This tutorial looks at the surface that a small helical binder covers on a DUF3175 domain-containing protein from Sphingomonas: mostly the face of a helix, greasy in the middle and rich in positive charge toward its edges. Structures and binding effects alike are computed estimates, and only experiments could confirm them.

Target sequence: MAAAHKWSLDVTEHSDALDLEKDVFTRDDPRAIALSLKRSAEHSHRRKGTPFQSAMSMLTFYINRAGEDLPAKQKKVLEKAKEELRAAFGR
Starting design, a 94-residue minibinder: SDLKKVKKIYKKAKEEGEDEDVIKVLYAILPLLPKLPESIQKKILSASTSFLSSEEKNEDTFDDFYVSVSASLLIFDELYNKDPKSDFQDLVSQ

A model of the two together, with the target as the first chain:
């Protein structure tokens, strides 16, 4: 039914992307990164999941996409940003 | 082959009475899998099997499952739809 279509998570056509603040993933403060993602998720009119789900999805997507090209130091910052994002959402 | 594995996982999840939200996510990805590159199919399968075999099933582990699937689909979206979200390219280059 219509609910089944909405629940289908047709991400190919309705990706869970956010409009991000400038330079968010190159910042050196994990908490600043997390709060930036939280703001973007909470103010999004295009978001598909909960604000936490969408913010974490963007962060995880970036880490995965960058792969080995991501400097080890920045990867550690981004992984800590996941922890800060959970804290910011009370998770 | 990976589609058959996801169908098996979906049927087992229904038989075991998994949460409605879990079933909905699995059901939603079934028609998408044939359209995805094999590497993305494998990531989604891995996330699904990891969650369903977990002894801890709660909001946090469901969110991890959701995020794994969603992040994989965002990669697909970037590769095939040339989404304006290519802002990621600008962010990476800095």
């Amino acid at each position: 039914m219509a609910a089944a279509h909405k629940w289908s998570l047709d991400v190919t056509e309705h990706s869970d992307a956010l409009d991000l603040e400038k330079d968010v993933f190159t910042r050196d403060d994990p908490r600043a990164i997390a709060l930036s993602l939280k703001r973007s998720a909470e103010h999004s009119h295009r978001r598909k999941g909960t604000p936490f789900q969408s913010a974490m999805s963007m962060l995880t997507f970036y880490i995965n996409r960058a792969g080995e090209d991501l400097p080890a130091k920045q990867k550690k910052v981004l992984e800590k940003a996941k922890e800060e994002l959970r804290a910011a959402f009370g998770r | 082959s990976d589609l058959k594995k996801v169908k098996k996982i979906y049927k087992k999840a229904k038989e075991e009475g998994e949460d409605e939200d879990v079933i909905k996510v699995l059901y939603a990805i079934l028609p998408l899998l044939p359209k995805l590159p094999e590497s993305i199919q494998k990531k989604i399968l891995s996330a699904s099997t990891s969650f369903l075999s977990s002894e801890e099933k709660n909001e946090d582990t469901f969110d991890d499952f959701y995020v794994s699937v969603s992040a994989s689909l965002l990669i697909f979206d970037e590769l095939y739809n040339k989404d304006p979200k290519s802002d990621f390219q600008d962010l990476v280059s800095q």

On the target, Phe52, Gln53, Met56, Ser57, Thr60 and Phe61 form the helical middle of this surface, with Arg65, Arg86 and Arg91 around it. The binder covers it mainly with its helix 4, which carries Val67, Ala71 and Leu74 for the greasy part and Glu59, Asp63, Asp64 and Glu78 for the arginines. Each design below changes two residues of the working design, which is replaced only when a new design is predicted to be better.

Hypothetically, would glutamine in place of Asp63 and lysine in place of Ser70 make this binder worse at binding the target, or better? Both sit on helix 4. Asp63 packs against the target's Phe52, hydrogen-bonds to its Gln53 and pairs with its Arg91; Ser70 hydrogen-bonds to the target's Ser57.

Result: Much worse, by prediction, so the working design stays as it is. No reliable pose comes out, so new contacts cannot be read. A likely factor is that glutamine has no charge to offer Arg91, though the two substitutions are not separated.

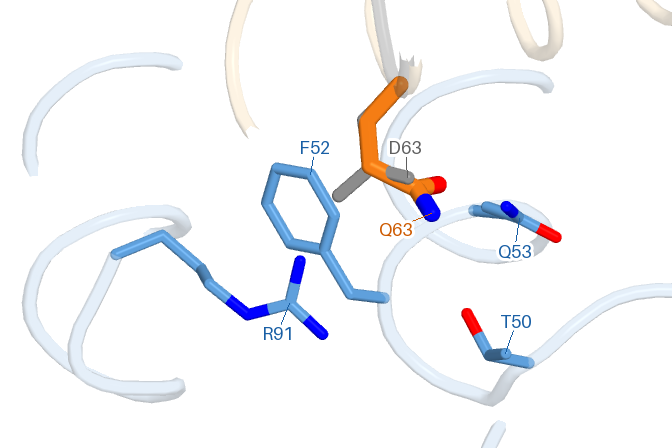
Glutamine in place of Asp63, laid onto the earlier pose, with the old side chain gray, the new one orange and the target's Thr50, Phe52, Gln53 and Arg91 blue. Dashes in these pictures mark polar contacts in a single prediction; only those that persist from model to model count as bonds in the text.

For a short report: what is the expected effect of phenylalanine in place of Tyr66 and proline in place of Gln94? Tyr66, on helix 4, packs on the target's Gln53. Gln94, at the chain's end, only grazes the target's Asp23 and Thr26.

Result: Expected to have about no effect, and the working design stays. Phe66 still packs on Gln53, while Pro94 holds nothing steadily. The pose shifts, and the binder's Asp60 gains a salt bridge with the target's Arg91. Presumably the ring matters more at position 66 than its hydroxyl.

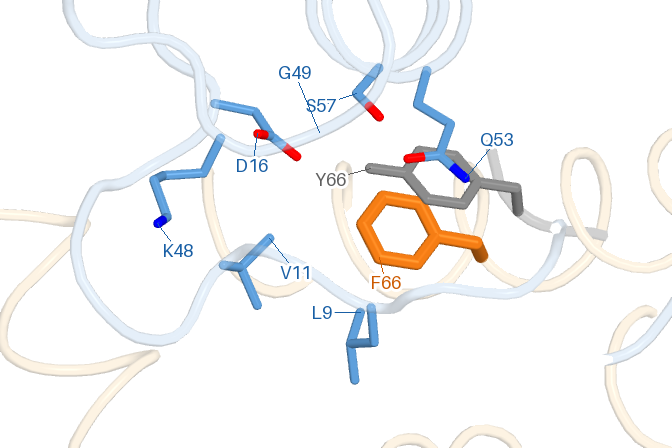
Phenylalanine in place of Tyr66, near the target's Gln53, Ser57, Lys48 and Gly49.

Predict the consequence for target engagement of glycine in place of Asp77 and valine in place of Glu78. These neighbors lie near the end of helix 4. Asp77 packs on and hydrogen-bonds to the target's Ser15; Glu78 packs on the target's Arg65 and forms a salt bridge with it.

Result: Probably much weaker engagement; the working design is kept. The model settles on no dependable pose. Valine cannot pair with Arg65, which may explain part of the loss, but glycine's share is unknown.

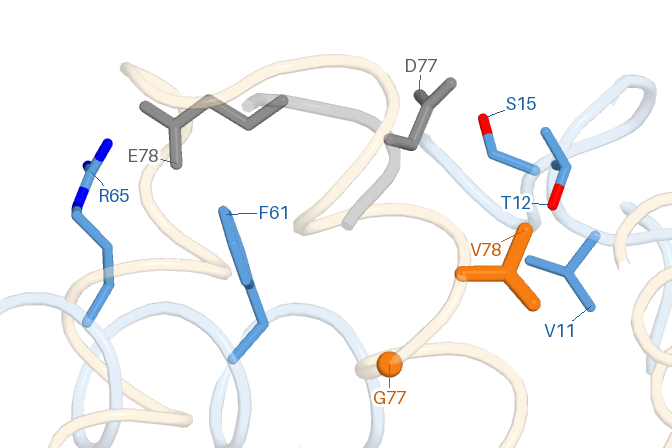
Glycine in place of Asp77 and valine in place of Glu78, laid onto the earlier pose, with the target's Ser15, Phe61 and Arg65.

Does tyrosine in place of Lys24, together with histidine in place of Phe62, weaken or strengthen the binder's grip on the target? Lys24, on helix 2, has no steady target contact. Phe62, on helix 4, makes only light contact with the target's Gln53.

Result: It is predicted to weaken the grip greatly, and the working design remains. With no credible pose, and so little contact beforehand, the interface does not explain the size of the loss. Histidine is more polar than phenylalanine, which might disturb packing inside the binder.

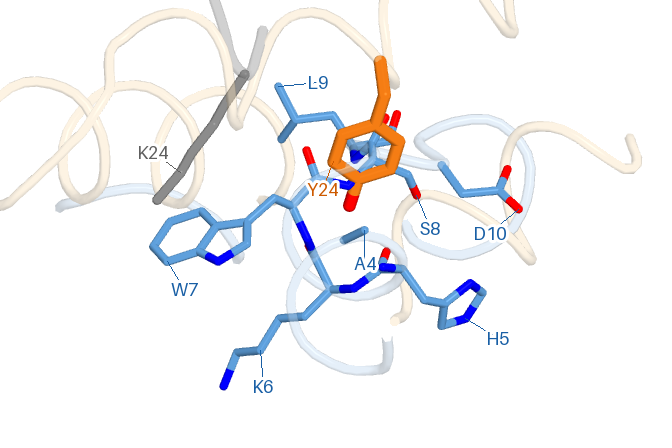
Tyrosine in place of Lys24, laid onto the earlier pose, near the target's His5, Lys6, Trp7 and Ser8.

Would arginine in place of Lys24 and glutamate in place of Gln94 make this binder worse or better at binding? As before, Lys24 touches nothing steadily and Gln94 only brushes the target's Asp23 and Thr26.

Result: Neither, by prediction; the two designs come out about level and the working design stays. Neither new residue finds a steady contact. The pose shifts and a few peripheral contacts disappear, among them Ala28 with the target's Ser8. Arginine keeps lysine's positive charge, so little changes at position 24.

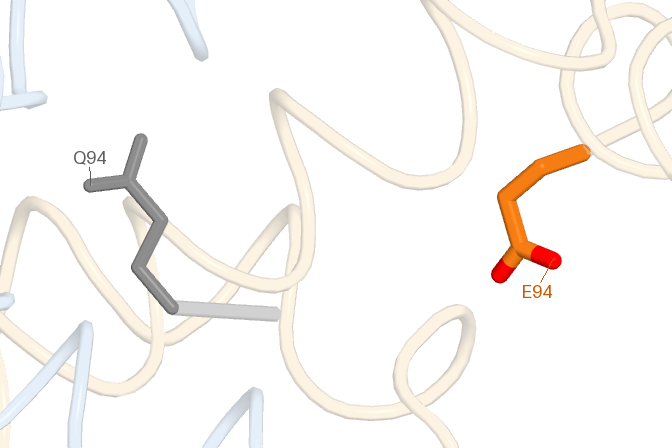
Glutamate in place of Gln94, with the old binder laid onto the new pose and no target residue close enough to draw.

What is the expected effect of leucine in place of Val67 and asparagine in place of Leu73? Both are on helix 4. Val67 packs on the target's Met56 and Thr60, and Leu73 on its Val11.

Result: Expected to diminish binding severely, so neither substitution is carried forward. No firm pose is predicted. Leucine is larger than valine and may crowd a close-fitting spot, while asparagine swaps a greasy side chain for a polar one; the design cannot say which matters more.

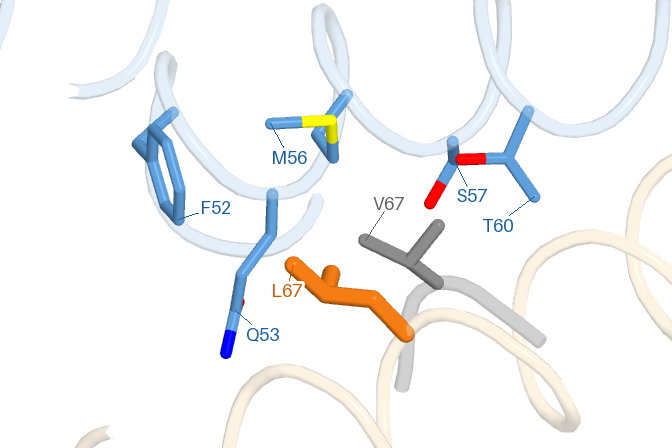
Leucine in place of Val67, with the target's Phe52, Gln53, Met56, Ser57 and Thr60.

Predict what isoleucine in place of Pro31 and methionine in place of Leu74 do to target engagement. Pro31, on helix 2, has no steady target contact. Leu74, on helix 4, packs on the target's Ser57 and Phe61.

Result: Probably stronger engagement, and this becomes the working design, with Ile31 and Met74. Met74 now packs on the target's Asp16, Ser57, Met58 and Phe61, perhaps because its long, flexible side chain reaches further. The pose also shifts: Asp90 gains a salt bridge with the target's Lys48, while Phe88 and Leu91 lose greasy contacts. Ile31 still touches nothing, and its share is unknown.

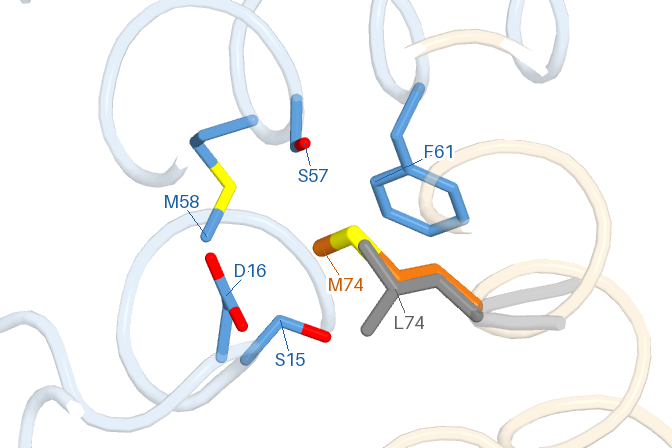
Methionine in place of Leu74, with the old binder laid onto the new pose and the target's Ser15, Asp16, Ser57, Met58 and Phe61.

Is the binder's grip weakened or strengthened by arginine in place of Asp64 and asparagine in place of Tyr66? Asp64 forms a salt bridge with the target's Arg86, and Tyr66 packs on the target's Gln53.

Result: Weakened, and by a wide margin, according to the prediction; the working design stands. No pose can be trusted. Arginine at 64 would set like charge against Arg86, a plausible reason, although asparagine also removes the aromatic ring at 66.

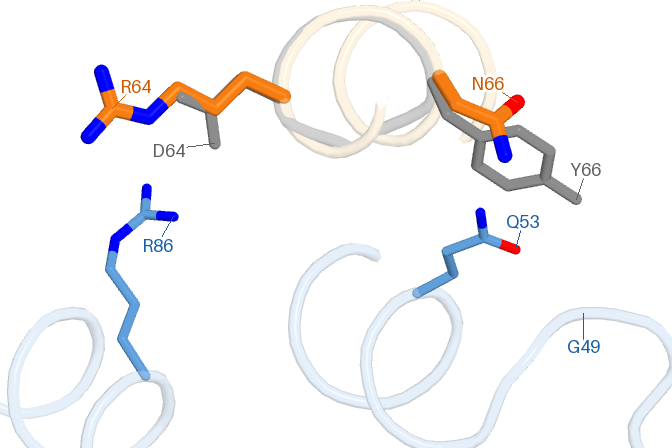
Arginine in place of Asp64 and asparagine in place of Tyr66, laid onto the earlier pose, with the target's Gly49, Gln53 and Arg86.

Suppose glycine takes the place of Met74 and phenylalanine the place of Lys85: is the binder worse or better? Met74 packs on the target's Asp16, Ser57, Met58 and Phe61. Lys85, in a loop, now forms a salt bridge with the target's Asp16.

Result: Much worse, as predicted, and the working design is unchanged. Gly74 keeps only a hydrogen bond from its backbone to the target's Arg65, and Phe85 packs on Ser57. Ala71 and Ile75 both lose their packing on Phe61. The missing side chain at 74 probably leaves the greasy patch poorly filled.

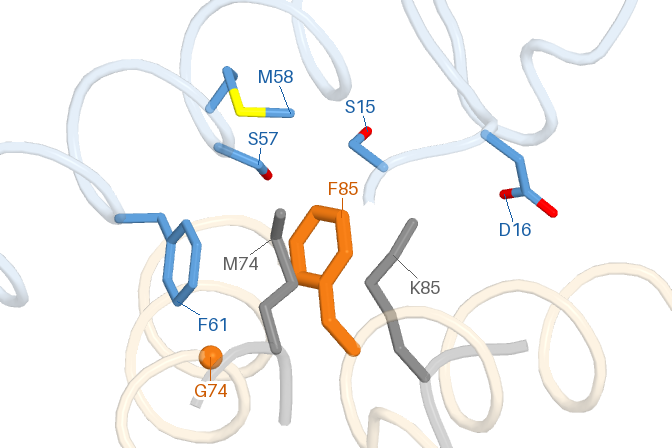
Glycine in place of Met74 and phenylalanine in place of Lys85, with the target's Ser15, Asp16, Ser57, Met58 and Phe61.

What effect is expected from proline in place of Lys85 and alanine in place of Asp90? Each old residue holds a salt bridge, Lys85 with the target's Asp16 and Asp90, on helix 5, with its Lys48.

Result: Expected to have almost no effect; the working design stays. Pro85 has no steady contact and Ala90 only skims Lys48, while Ile75 gains packing on the target's Asn64. These two salt bridges seem to contribute little, perhaps because exposed charges are also well served by water.

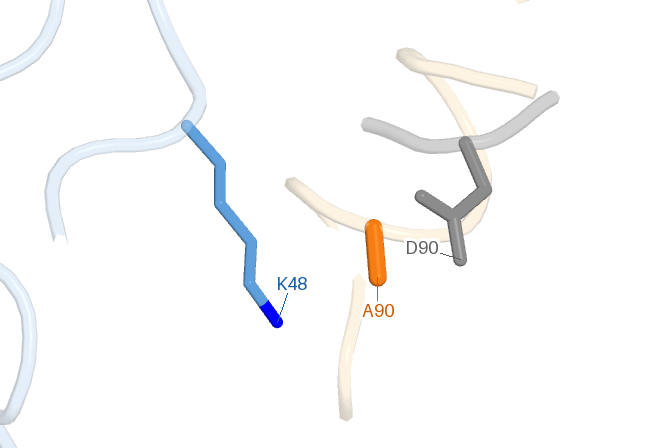
Alanine in place of Asp90, near the target's Lys48.

Predict the consequence of methionine in place of Tyr27 and alanine in place of Leu73. Tyr27 is on helix 2 and Leu73 on helix 4, and in the current pose neither has a steady target contact.

Result: Probably stronger engagement, so Met27 and Ala73 join the working design. Neither touches the target steadily, but Ile75 now packs on its Asn64 and Glu78 on its Phe61. The gain may come indirectly, through packing within the binder; the contacts do not settle it.

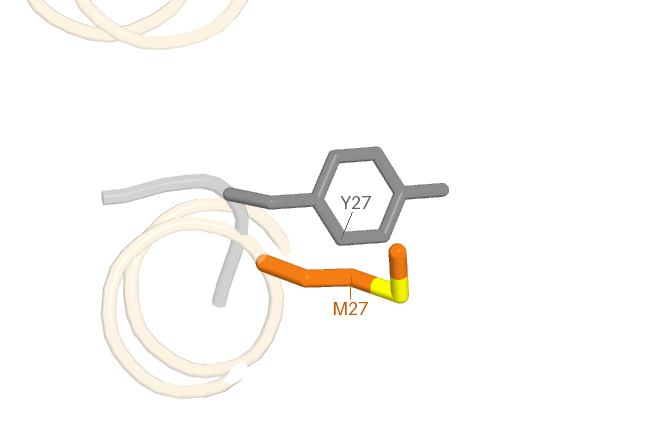
Methionine in place of Tyr27, with no target residue close enough to draw.

Does the grip tighten or loosen with glycine in place of both Ser72, on helix 4, and Asn81, in the loop after it? Neither old residue holds the target steadily.

Result: It is predicted to tighten, and both glycines enter the working design. They make no steady contact themselves. Elsewhere, Ile40 gains packing on the target's Asn64 and Gln89 on its Lys48, while Glu78 loses Phe61 and Asp90 loses Lys48. Glycine is small and flexible, which may let the binder settle differently, but this is a tentative reading.

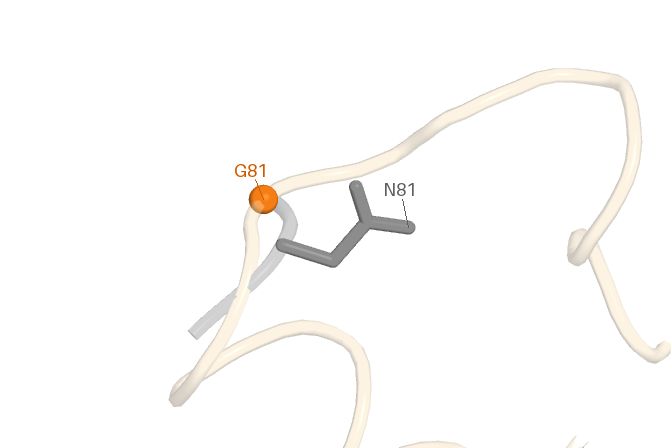
Glycine in place of Asn81, with no target residue close enough to draw.

Would glutamate in place of Lys43 and aspartate in place of Ala71 make the binder better or worse? Lys43, on helix 3, hydrogen-bonds to the target's Asn64. Ala71, on helix 4, packs on the target's Thr60 and Phe61.

Result: Much worse, the model predicts, and the working design holds. Yet both new residues form salt bridges with the target's Arg65. Asp71 keeps Thr60 but loses Phe61, and Ile40 loses Asn64. Charge placed beside a greasy patch probably costs more than the new pairing returns.

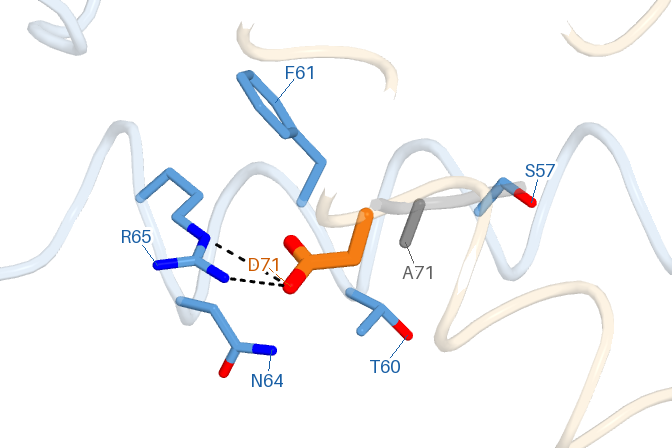
Aspartate in place of Ala71, with the target's Ser57, Thr60, Phe61, Asn64 and Arg65.

What is to be expected from aspartate in place of Leu33 and leucine in place of Met74? Leu33, on helix 2, has no steady target contact; Met74 packs on the target's Ser57, Met58 and Phe61.

Result: Expected to diminish binding badly, so the working design stays. No sound pose emerges. Since leucine already served at 74 in the starting design, the charge at 33 is a reasonable suspect, perhaps by upsetting the binder's own packing, but the pair is untested apart.

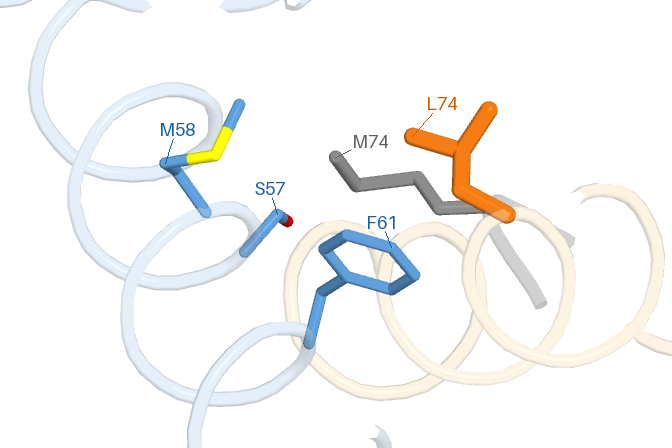
Leucine in place of Met74, laid onto the earlier pose, with the target's Ser57, Met58 and Phe61.

Predict how methionine in place of Lys43 and isoleucine in place of Phe62 change engagement. Lys43 hydrogen-bonds to the target's Asn64, and Phe62 lightly touches its Gln53.

Result: Probably far weaker engagement; the working design is kept. Met43 packs on the target's Thr60 instead, and Ile62 touches Gln53 as lightly as before. Ser39 picks up a hydrogen bond to Asn64, but Asp60 loses its salt bridge with Arg91 and Gln89 its contact with Lys48. Methionine cannot replace lysine's polar contact, which may be part of the cause.

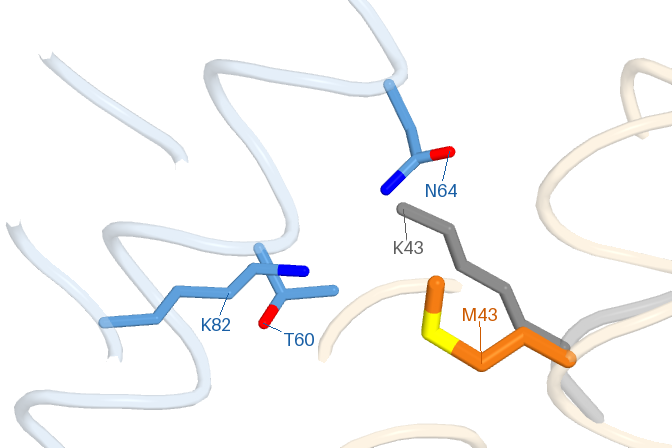
Methionine in place of Lys43, with the old binder laid onto the new pose and the target's Thr60, Asn64 and Lys82.

Do glutamate in place of Ile75 and phenylalanine in place of Lys82 strengthen or weaken the grip? Ile75, on helix 4, packs on the target's Phe61 and Asn64. Lys82, in a loop, scarcely meets the target's Asp16.

Result: They are predicted to weaken it greatly, and the working design remains. Glu75 still packs on Phe61 and hydrogen-bonds to Asn64, while Phe82 only skims Ser8 and Val11. The pose shifts, with new contacts to the target's Trp7 and Ile40 losing Asn64. A charge against Phe61 is a likely drawback.

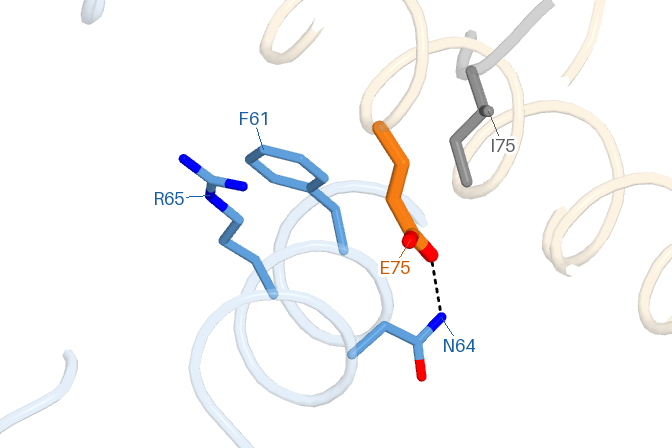
Glutamate in place of Ile75, with the target's Phe61, Asn64 and Arg65.

The best design overall is therefore the one with Met27, Ile31, Gly72, Ala73, Met74 and Gly81, predicted to bind far better than the starting design.

Final design: SDLKKVKKIYKKAKEEGEDEDVIKVLMAILILLPKLPESIQKKILSASTSFLSSEEKNEDTFDDFYVSVSAGAMIFDELYGKDPKSDFQDLVSQ

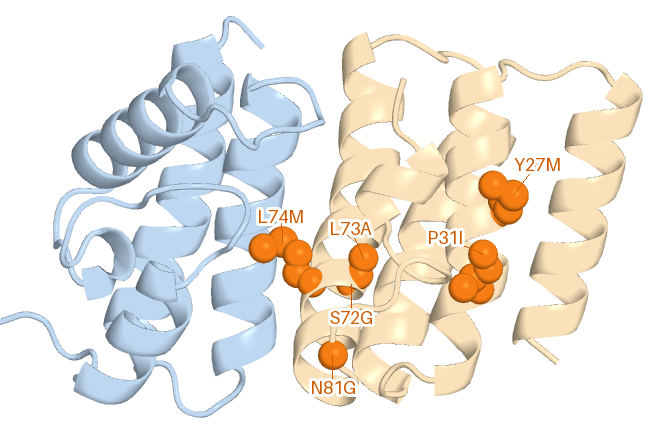
The whole final complex, with the target pale blue, the binder pale orange and the side chains that differ from the start shown as orange spheres.

What does this target want from a binder? The predictions favor a helix that lays modest, greasy side chains along the target's Thr60 and Phe61: valine at 67, alanine at 71, methionine at 74 and isoleucine at 75. Charge at 71 or 75, or an empty place at 74, appears in designs predicted to be far worse, though always alongside a second substitution.

Around that patch, the predictions favor acids facing arginines: Glu59, Asp60 and Asp63 toward Arg91, Asp64 toward Arg86, and Glu78 toward Arg65. Designs that remove the charge at 63 or 78, or reverse it at 64, fare far worse. Not every salt bridge counts equally, since those from positions 85 and 90 can go together at little predicted cost.

Position 66 accepts tyrosine or phenylalanine, and lysine at 43, which reaches Asn64, is best kept, as is phenylalanine at 62, with the caution that neither was tested alone. Finally, residues away from the target deserve attention: every predicted improvement includes at least one, even where the contacts cannot say why.